Biochemist: An arginine on one strand of YmaF, from Sporomusaceae, sits against the first helix of our minibinder. Here are the sequences.

Target: MSEEQERKPGHEDNEGRRGVHVHGYNTLTEVADEHQHVIMGVSAPARLAEGSHIHRVRGRTSFHVDHWHWYDVLSGPAVAMPGGQHIHYFAGETSFDDNHTHDYSGVLGLSPDVMDDDCDDDKYYMMKPKYPKRD

Starting binder: QPSRREQIEDLMEMFEQNFRYYKDEFSEEEMYQVIEIFRRLLRQRFPNIPPQEMEQLMREFDRRLR

Backbone model:
Amino acid sequence: MSEEQERKPGHEDNEGRRGVHVHGYNTLTEVADEHQHVIMGVSAPARLAEGSHIHRVRGRTSFHVDHWHWYDVLSGPAVAMPGGQHIHYFAGETSFDDNHTHDYSGVLGLSPDVMDDDCDDDKYYMMKPKYPKRD
Amino acid sequence: QPSRREQIEDLMEMFEQNFRYYKDEFSEEEMYQVIEIFRRLLRQRFPNIPPQEMEQLMREFDRRLR
């Protein structure tokens, strides 16, 4: 019986330096019904996917014209940037509220190129996204 | 029309609500990153917030997330 999976005596030290990373985002929806909303926040922690990593971008928009919308998408893979940093693109369509939706797109801002081996992808897959009830 | 303060409060509530879905998934180091990202995003939207007000907002935001 192999015991190699528990032979990393210094992983806590690496975890402190290589840590997990999150990205900020700040954009506007496309115009729909003659208005826009702000989409601004932070991404979920990284999850491994498609030979890279991705992030969930989930939340509600700003409140405007007496309503808001929900959004919940997975970003594209990491796009390398100078200095050992990276970004991600995201795009989607908001929830249907107040008899309309908005399309949106944006960028998850710069973060270090660090792949955290302790990232728990199963946790995110097991926590399926749910939109809050609207009524 | 909402005031700057009302807009900031809405954004703080947005971040808190969005974070709540993943509250237990962020390490202390990630929490630090979340707070610093919020500071940066607030400055992008409201570049004229006085430093003392920014620090007060950031302490309030930290309290809400904890």

Structural biologist: That is the target's R60, held by binder D10 and Q17. The first helix also covers target M40 and R58, while the second lies over target V22, G24 and V42. Every structure and effect here is computed, by comparing predicted interfaces, and none is measured.

Biochemist: Does E13Q help or hurt?

Structural biologist: Neither, by prediction. Both side chains only graze target R60, so the charge seems to matter little in this arrangement.

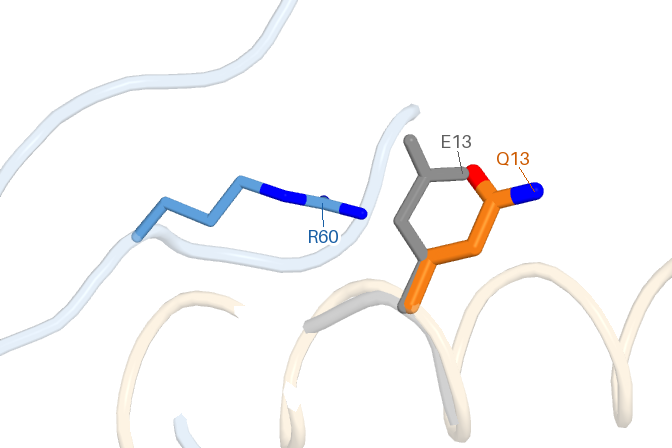
E13Q beside target R60, with the old side chain gray, the new one orange and target residues blue. Throughout, dashed lines are the polar contacts of just the one model drawn; the text goes by what most predictions agree on, which may be fewer bonds.

Biochemist: Tell me whether Q17D gains or loses affinity.

Structural biologist: Predicted affinity is about unchanged. Aspartate replaces a hydrogen bond to target R60 with a salt bridge, but binder D10 loses its own bridge there, so the effects may cancel.

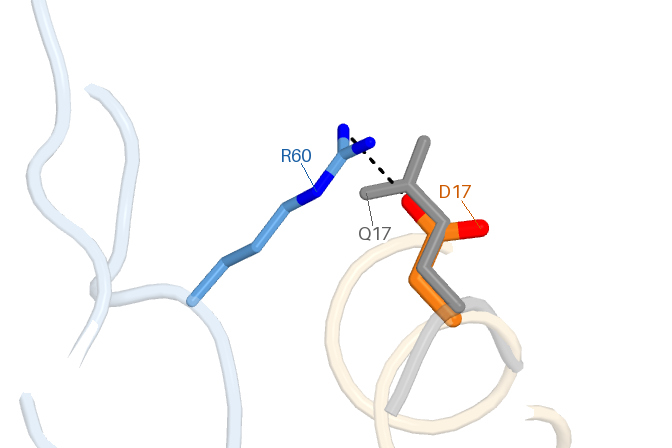
Q17D beside target R60.

Biochemist: Could D10L, Y21F and L41H together boost binding?

Structural biologist: No, predicted binding stays level. L10 gives up the bonds to target R60 and F63, F21 trades target W70 for G59, and H41 adds target N26 to its M40 contact. The binder repositions, and losses may mask gains.

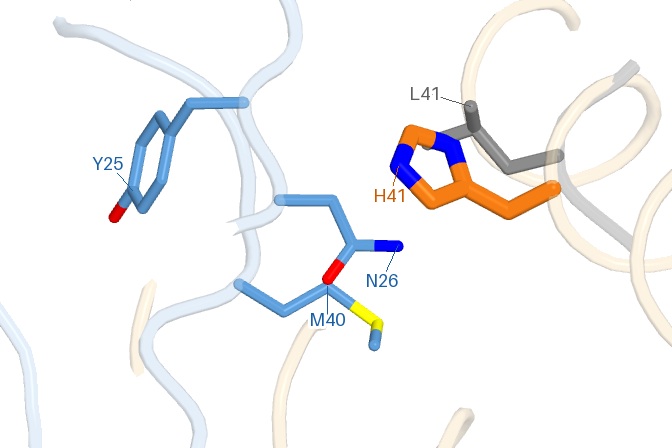
L41H near target Y25, N26 and M40.

Biochemist: Would E29R outcompete the parent, our best design so far?

Structural biologist: Plausibly not; they are modelled as evenly matched. This second-helix position only brushes the target with either charge.

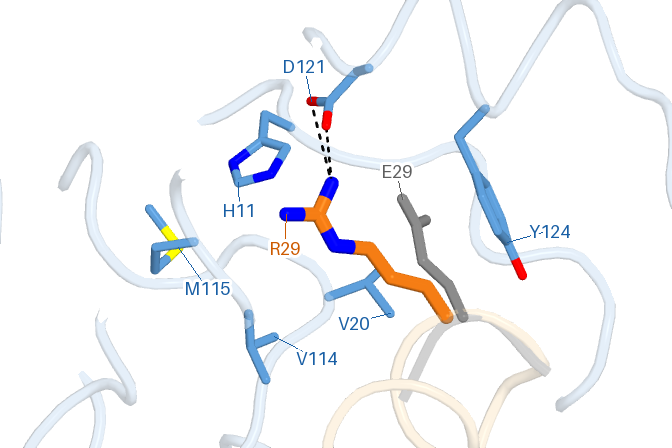
E29R near target V20, M115 and Y124.

Biochemist: Rate Q17E with I37M and Q44R as positive, negative or null for affinity.

Structural biologist: Negative, the prediction says. In the parent, Q17 bonds to target R60, I37 rests on target V22, G24 and V42, and Q44 skims target N26. The variant cannot be placed reliably, so contacts can't identify the cause.

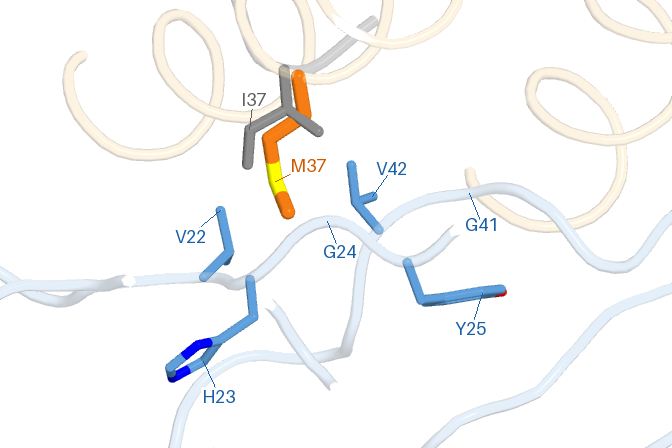
I37M laid onto the parent's pose, near target V22, G24 and V42.

Biochemist: Does Q17T help or hurt?

Structural biologist: It is predicted to help greatly, and becomes the parent. Threonine swaps the hydrogen bond to target R60 for close contact with both R60 and W70. The binder resettles: its E13 forms a salt bridge with R60, and its N18 bonds to target Y25 instead of the R60 backbone. I infer that a short, branched side chain with a methyl group suits this spot.

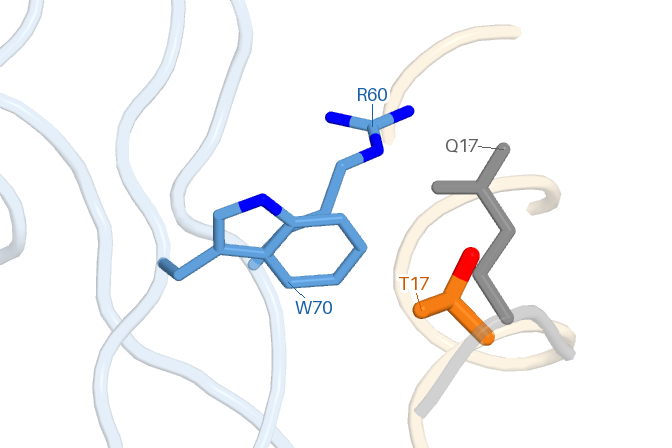
Q17T with target R60 and W70.

Biochemist: Does R40Q gain or lose affinity?

Structural biologist: It loses a great deal of predicted affinity. Binder R40 has no persistent target contact, and glutamine merely grazes target L110 and P112, so local contacts don't explain it. The binder does move, and its N18 loses hydrogen bonds to the backbone of target V42 and R58.

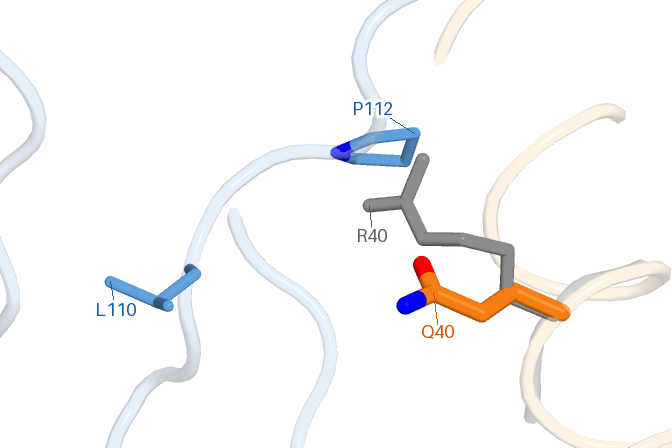
R40Q near target L110 and P112.

Biochemist: Could D10E with Y21H boost binding?

Structural biologist: No, it is expected to reduce binding. The longer E10 keeps the salt bridge to target R60 but loses the backbone hydrogen bond there and the contact with target S62. H21 bonds to target R58 but leaves G59, and binder E13 loses its bridge. Either substitution could be responsible.

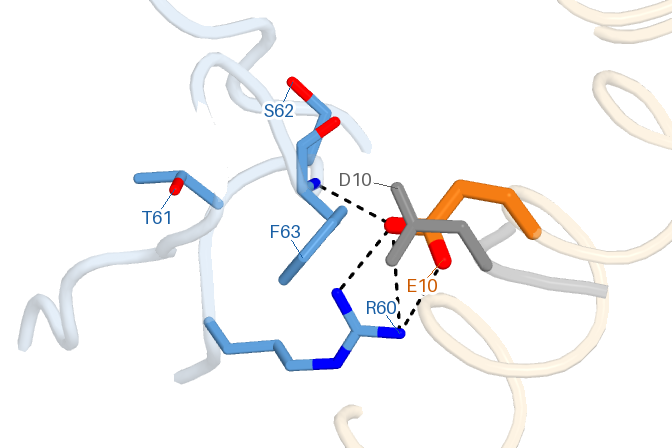
D10E beside target R60, T61, S62 and F63.

Biochemist: Would F26Y with E30F outcompete the parent?

Structural biologist: Plausibly not; the prediction has them level. Y26, in the binder's loop, keeps target P45 but lets go of V22, while F30 spreads from target V20 onto H21 and P45. The extra aromatic surface brings no evident net benefit.

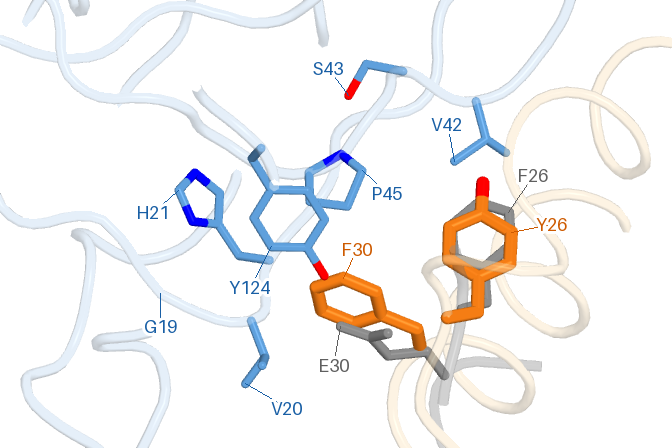
E30F and F26Y near target V20, H21 and P45.

Biochemist: How do you rate Y22H with E30A?

Structural biologist: Strongly negative for predicted affinity. Binder Y22 lies against target S43, A44 and R58 and bonds to the backbone of R56 and R58; histidine keeps only the A44 and R58 contacts. A30 still meets target V20. The smaller, more polar ring may fill its site poorly, though the two substitutions aren't separated.

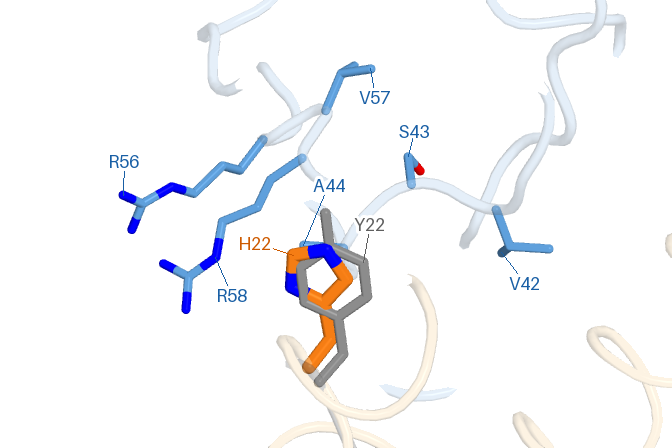
Y22H among target S43, A44, R56 and R58.

Biochemist: Do D10E, Y22F and R45F together help or hurt?

Structural biologist: They hurt badly in the prediction. E10 retains only its salt bridge to target R60. F22 stays in its site without tyrosine's hydrogen bonds, and F45 hardly reaches target M40, which the arginine lay against. The binder shifts, and T17 leaves target W70. No single substitution can be blamed.

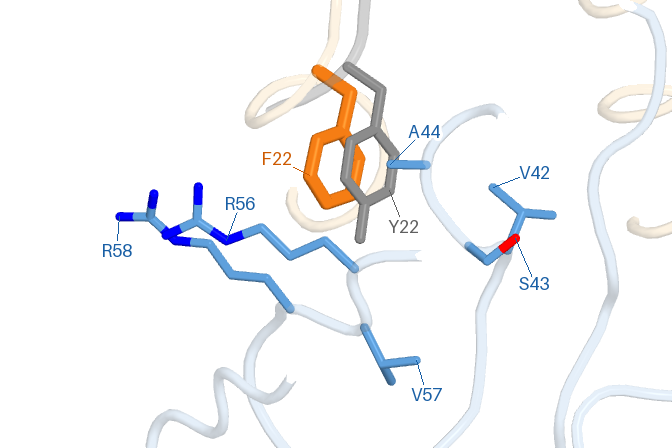
Y22F among target S43, A44, R56 and R58.

Biochemist: Tell me whether E29P with I37H gains or loses affinity.

Structural biologist: It loses heavily, as modelled. P29 newly touches target V20, H37 exchanges target V22 for G24, and the displaced binder loses D10's hold on target R60. Proline may disturb the second helix, or histidine may be too polar for the valine patch beneath it.

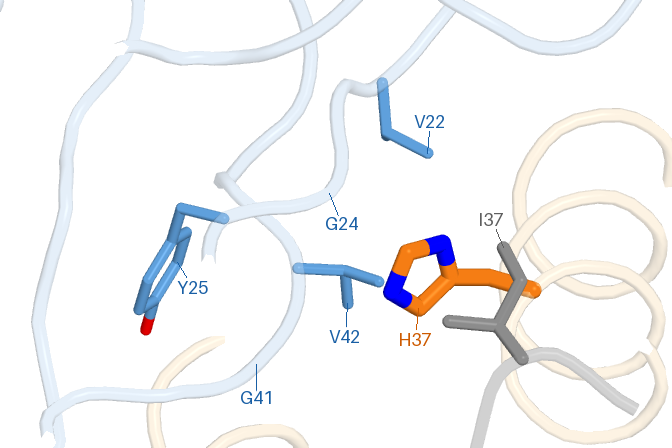
I37H near target V22, G24 and V42.

Biochemist: Could Y22F with F26Y boost binding?

Structural biologist: Yes, predicted binding improves, and both enter the parent. F22 loses its backbone hydrogen bonds but lies against target S43, A44, R56 and R58. Y26 keeps target V22 and P45, adds A44, and bonds to the S43 backbone. So position 22 can do without a hydroxyl, while one at 26 finds a partner. Each appeared earlier in other company without a gain, so I credit only the pair.

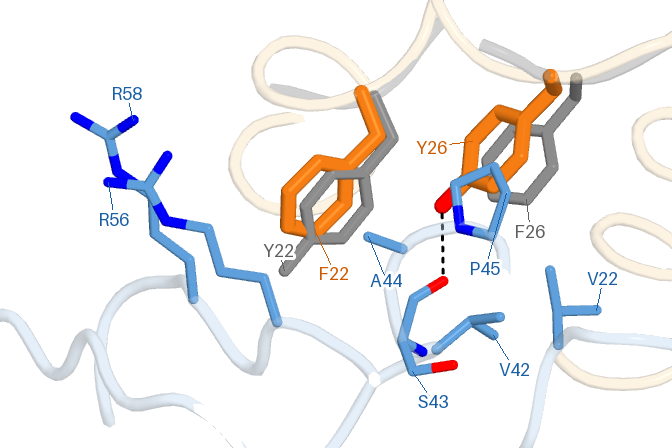
Y22F and F26Y with target V22, S43, A44, P45, R56 and R58.

Biochemist: Would Y21L with L41H and P50T outcompete that parent?

Structural biologist: Yes, it is predicted to, and all three carry forward. H41 keeps leucine's contacts with target M40 and G41 and adds hydrogen bonds to the backbone of target Y25 and G41. L21 retains only target R58, dropping G59 and W70, and position 50 stays off the interface. Histidine's bonds are a plausible cause but aren't isolated; the earlier, level variant with L41H lacked them.

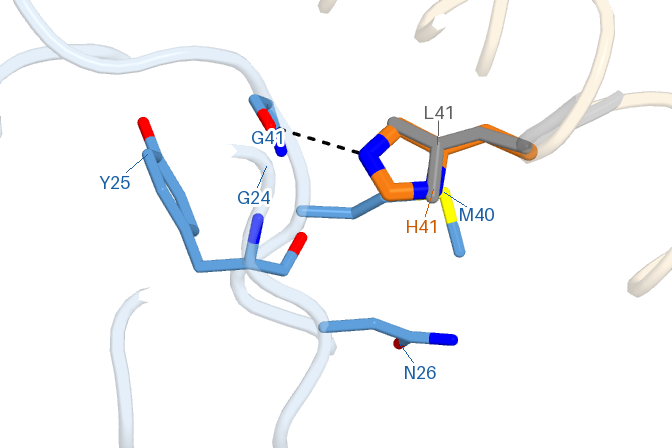
L41H with target Y25, M40 and G41.

Biochemist: Rate L21F with E25Q for affinity.

Structural biologist: Null, going by the prediction. F21 regains target G59 and W70, and position 25 touches target P45 either way. Broader coverage from position 21 seems to add little.

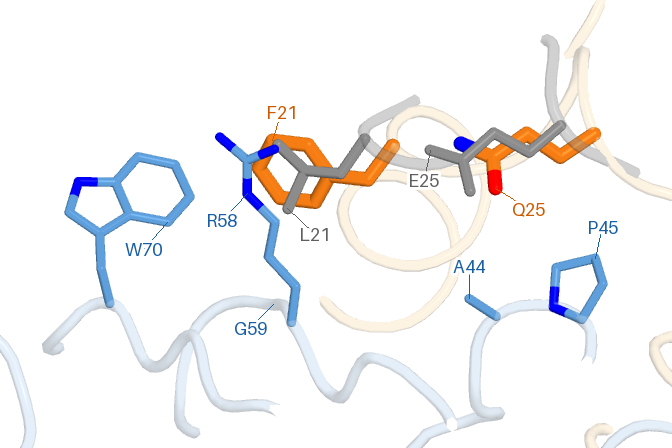
L21F and E25Q near target P45, R58, G59 and W70.

Biochemist: Does T17Y with D62Q help or hurt?

Structural biologist: It is expected to hurt. Y17 touches target R60 but no longer W70, and binder D10 loses a backbone hydrogen bond to R60. Position 62, on the third helix, gives up just a faint contact with target Y131. I suspect the ring is too bulky for threonine's niche, without excluding D62Q.

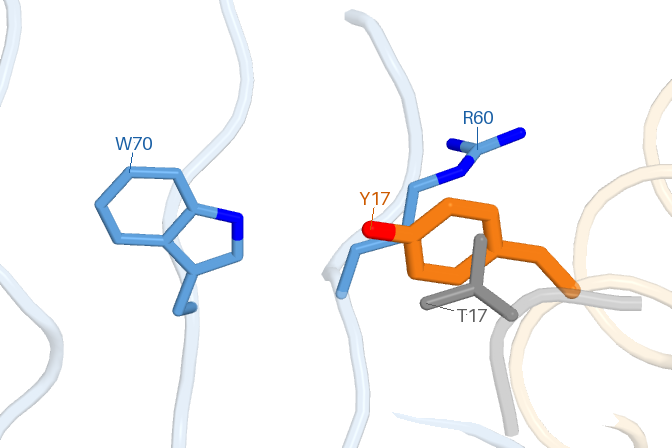
T17Y beside target R60 and W70.

Biochemist: Does E30N with H41F gain or lose affinity?

Structural biologist: Neither; computed affinity holds about steady. N30 makes fewer contacts and bonds to the backbone of target V20 instead of H21. F41 forfeits histidine's hydrogen bonds but lies across target G24, Y25, N26 and M40 as the binder adjusts. Ring packing may compensate for those bonds.

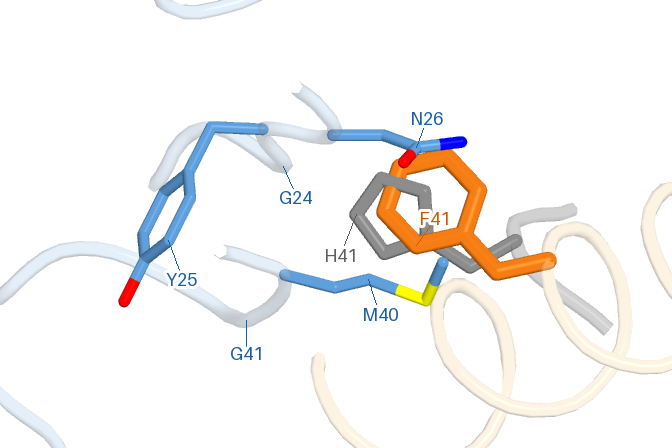
H41F over target G24, Y25, N26 and M40.

Biochemist: Could Y26D with R40M boost binding?

Structural biologist: No, predicted binding falls sharply. D26 abandons target V22, S43, A44 and P45, plausibly because a short, charged side chain cannot cover that largely nonpolar patch. Binder position 40 makes no lasting contact either way, but replacing R40 alone was costly before, so both may contribute.

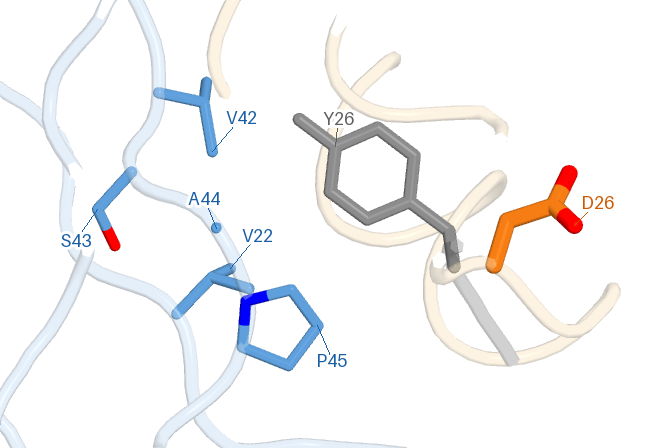
Y26D near target V22, S43, A44 and P45.

Biochemist: Which design is best overall?

Structural biologist: The one carrying Q17T, Y21L, Y22F, F26Y, L41H and P50T. Its modelled interface is confident, and it is predicted to bind far better than the start.

Final binder: QPSRREQIEDLMEMFETNFRLFKDEYSEEEMYQVIEIFRRHLRQRFPNITPQEMEQLMREFDRRLR

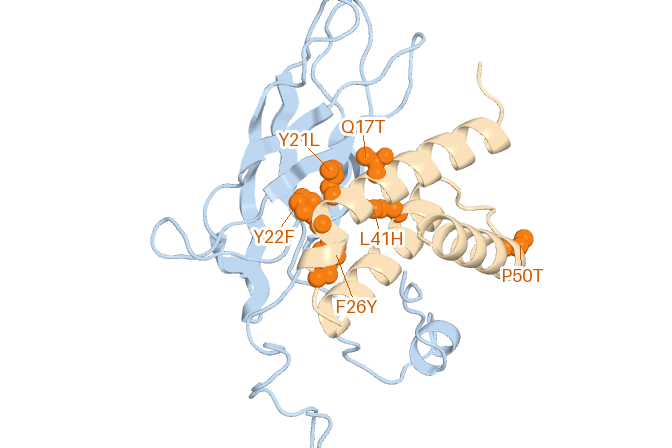
The final complex, target pale blue and binder pale orange, with side chains that differ from the start as orange spheres.

Biochemist: So what does this target want from a binder?

Structural biologist: Around target R60, the predictions favor a compact threonine at binder position 17, reaching target W70, with D10 and E13 supplying salt bridges. That threonine is the only gain traced to a single substitution. Binder M14 covers target R60 through S62, and N18 bonds to the backbone of target V42 and R58.

Farther along, they favor phenylalanine at 22, against target A44 and R58, paired with tyrosine at 26, covering target V22 and P45 and bonding to S43. On the second helix, they favor keeping nonpolar I37 over target V42, with a ring at 41 near target M40, either histidine or phenylalanine. Positions 21 and 30 appear to tolerate several side chains.

They argue against replacing binder R40, although its contacts don't show why. More tentatively, since these came in combinations, they disfavor glutamate at 10, tyrosine at 17, histidine at 22 or 37, aspartate at 26 and proline at 29.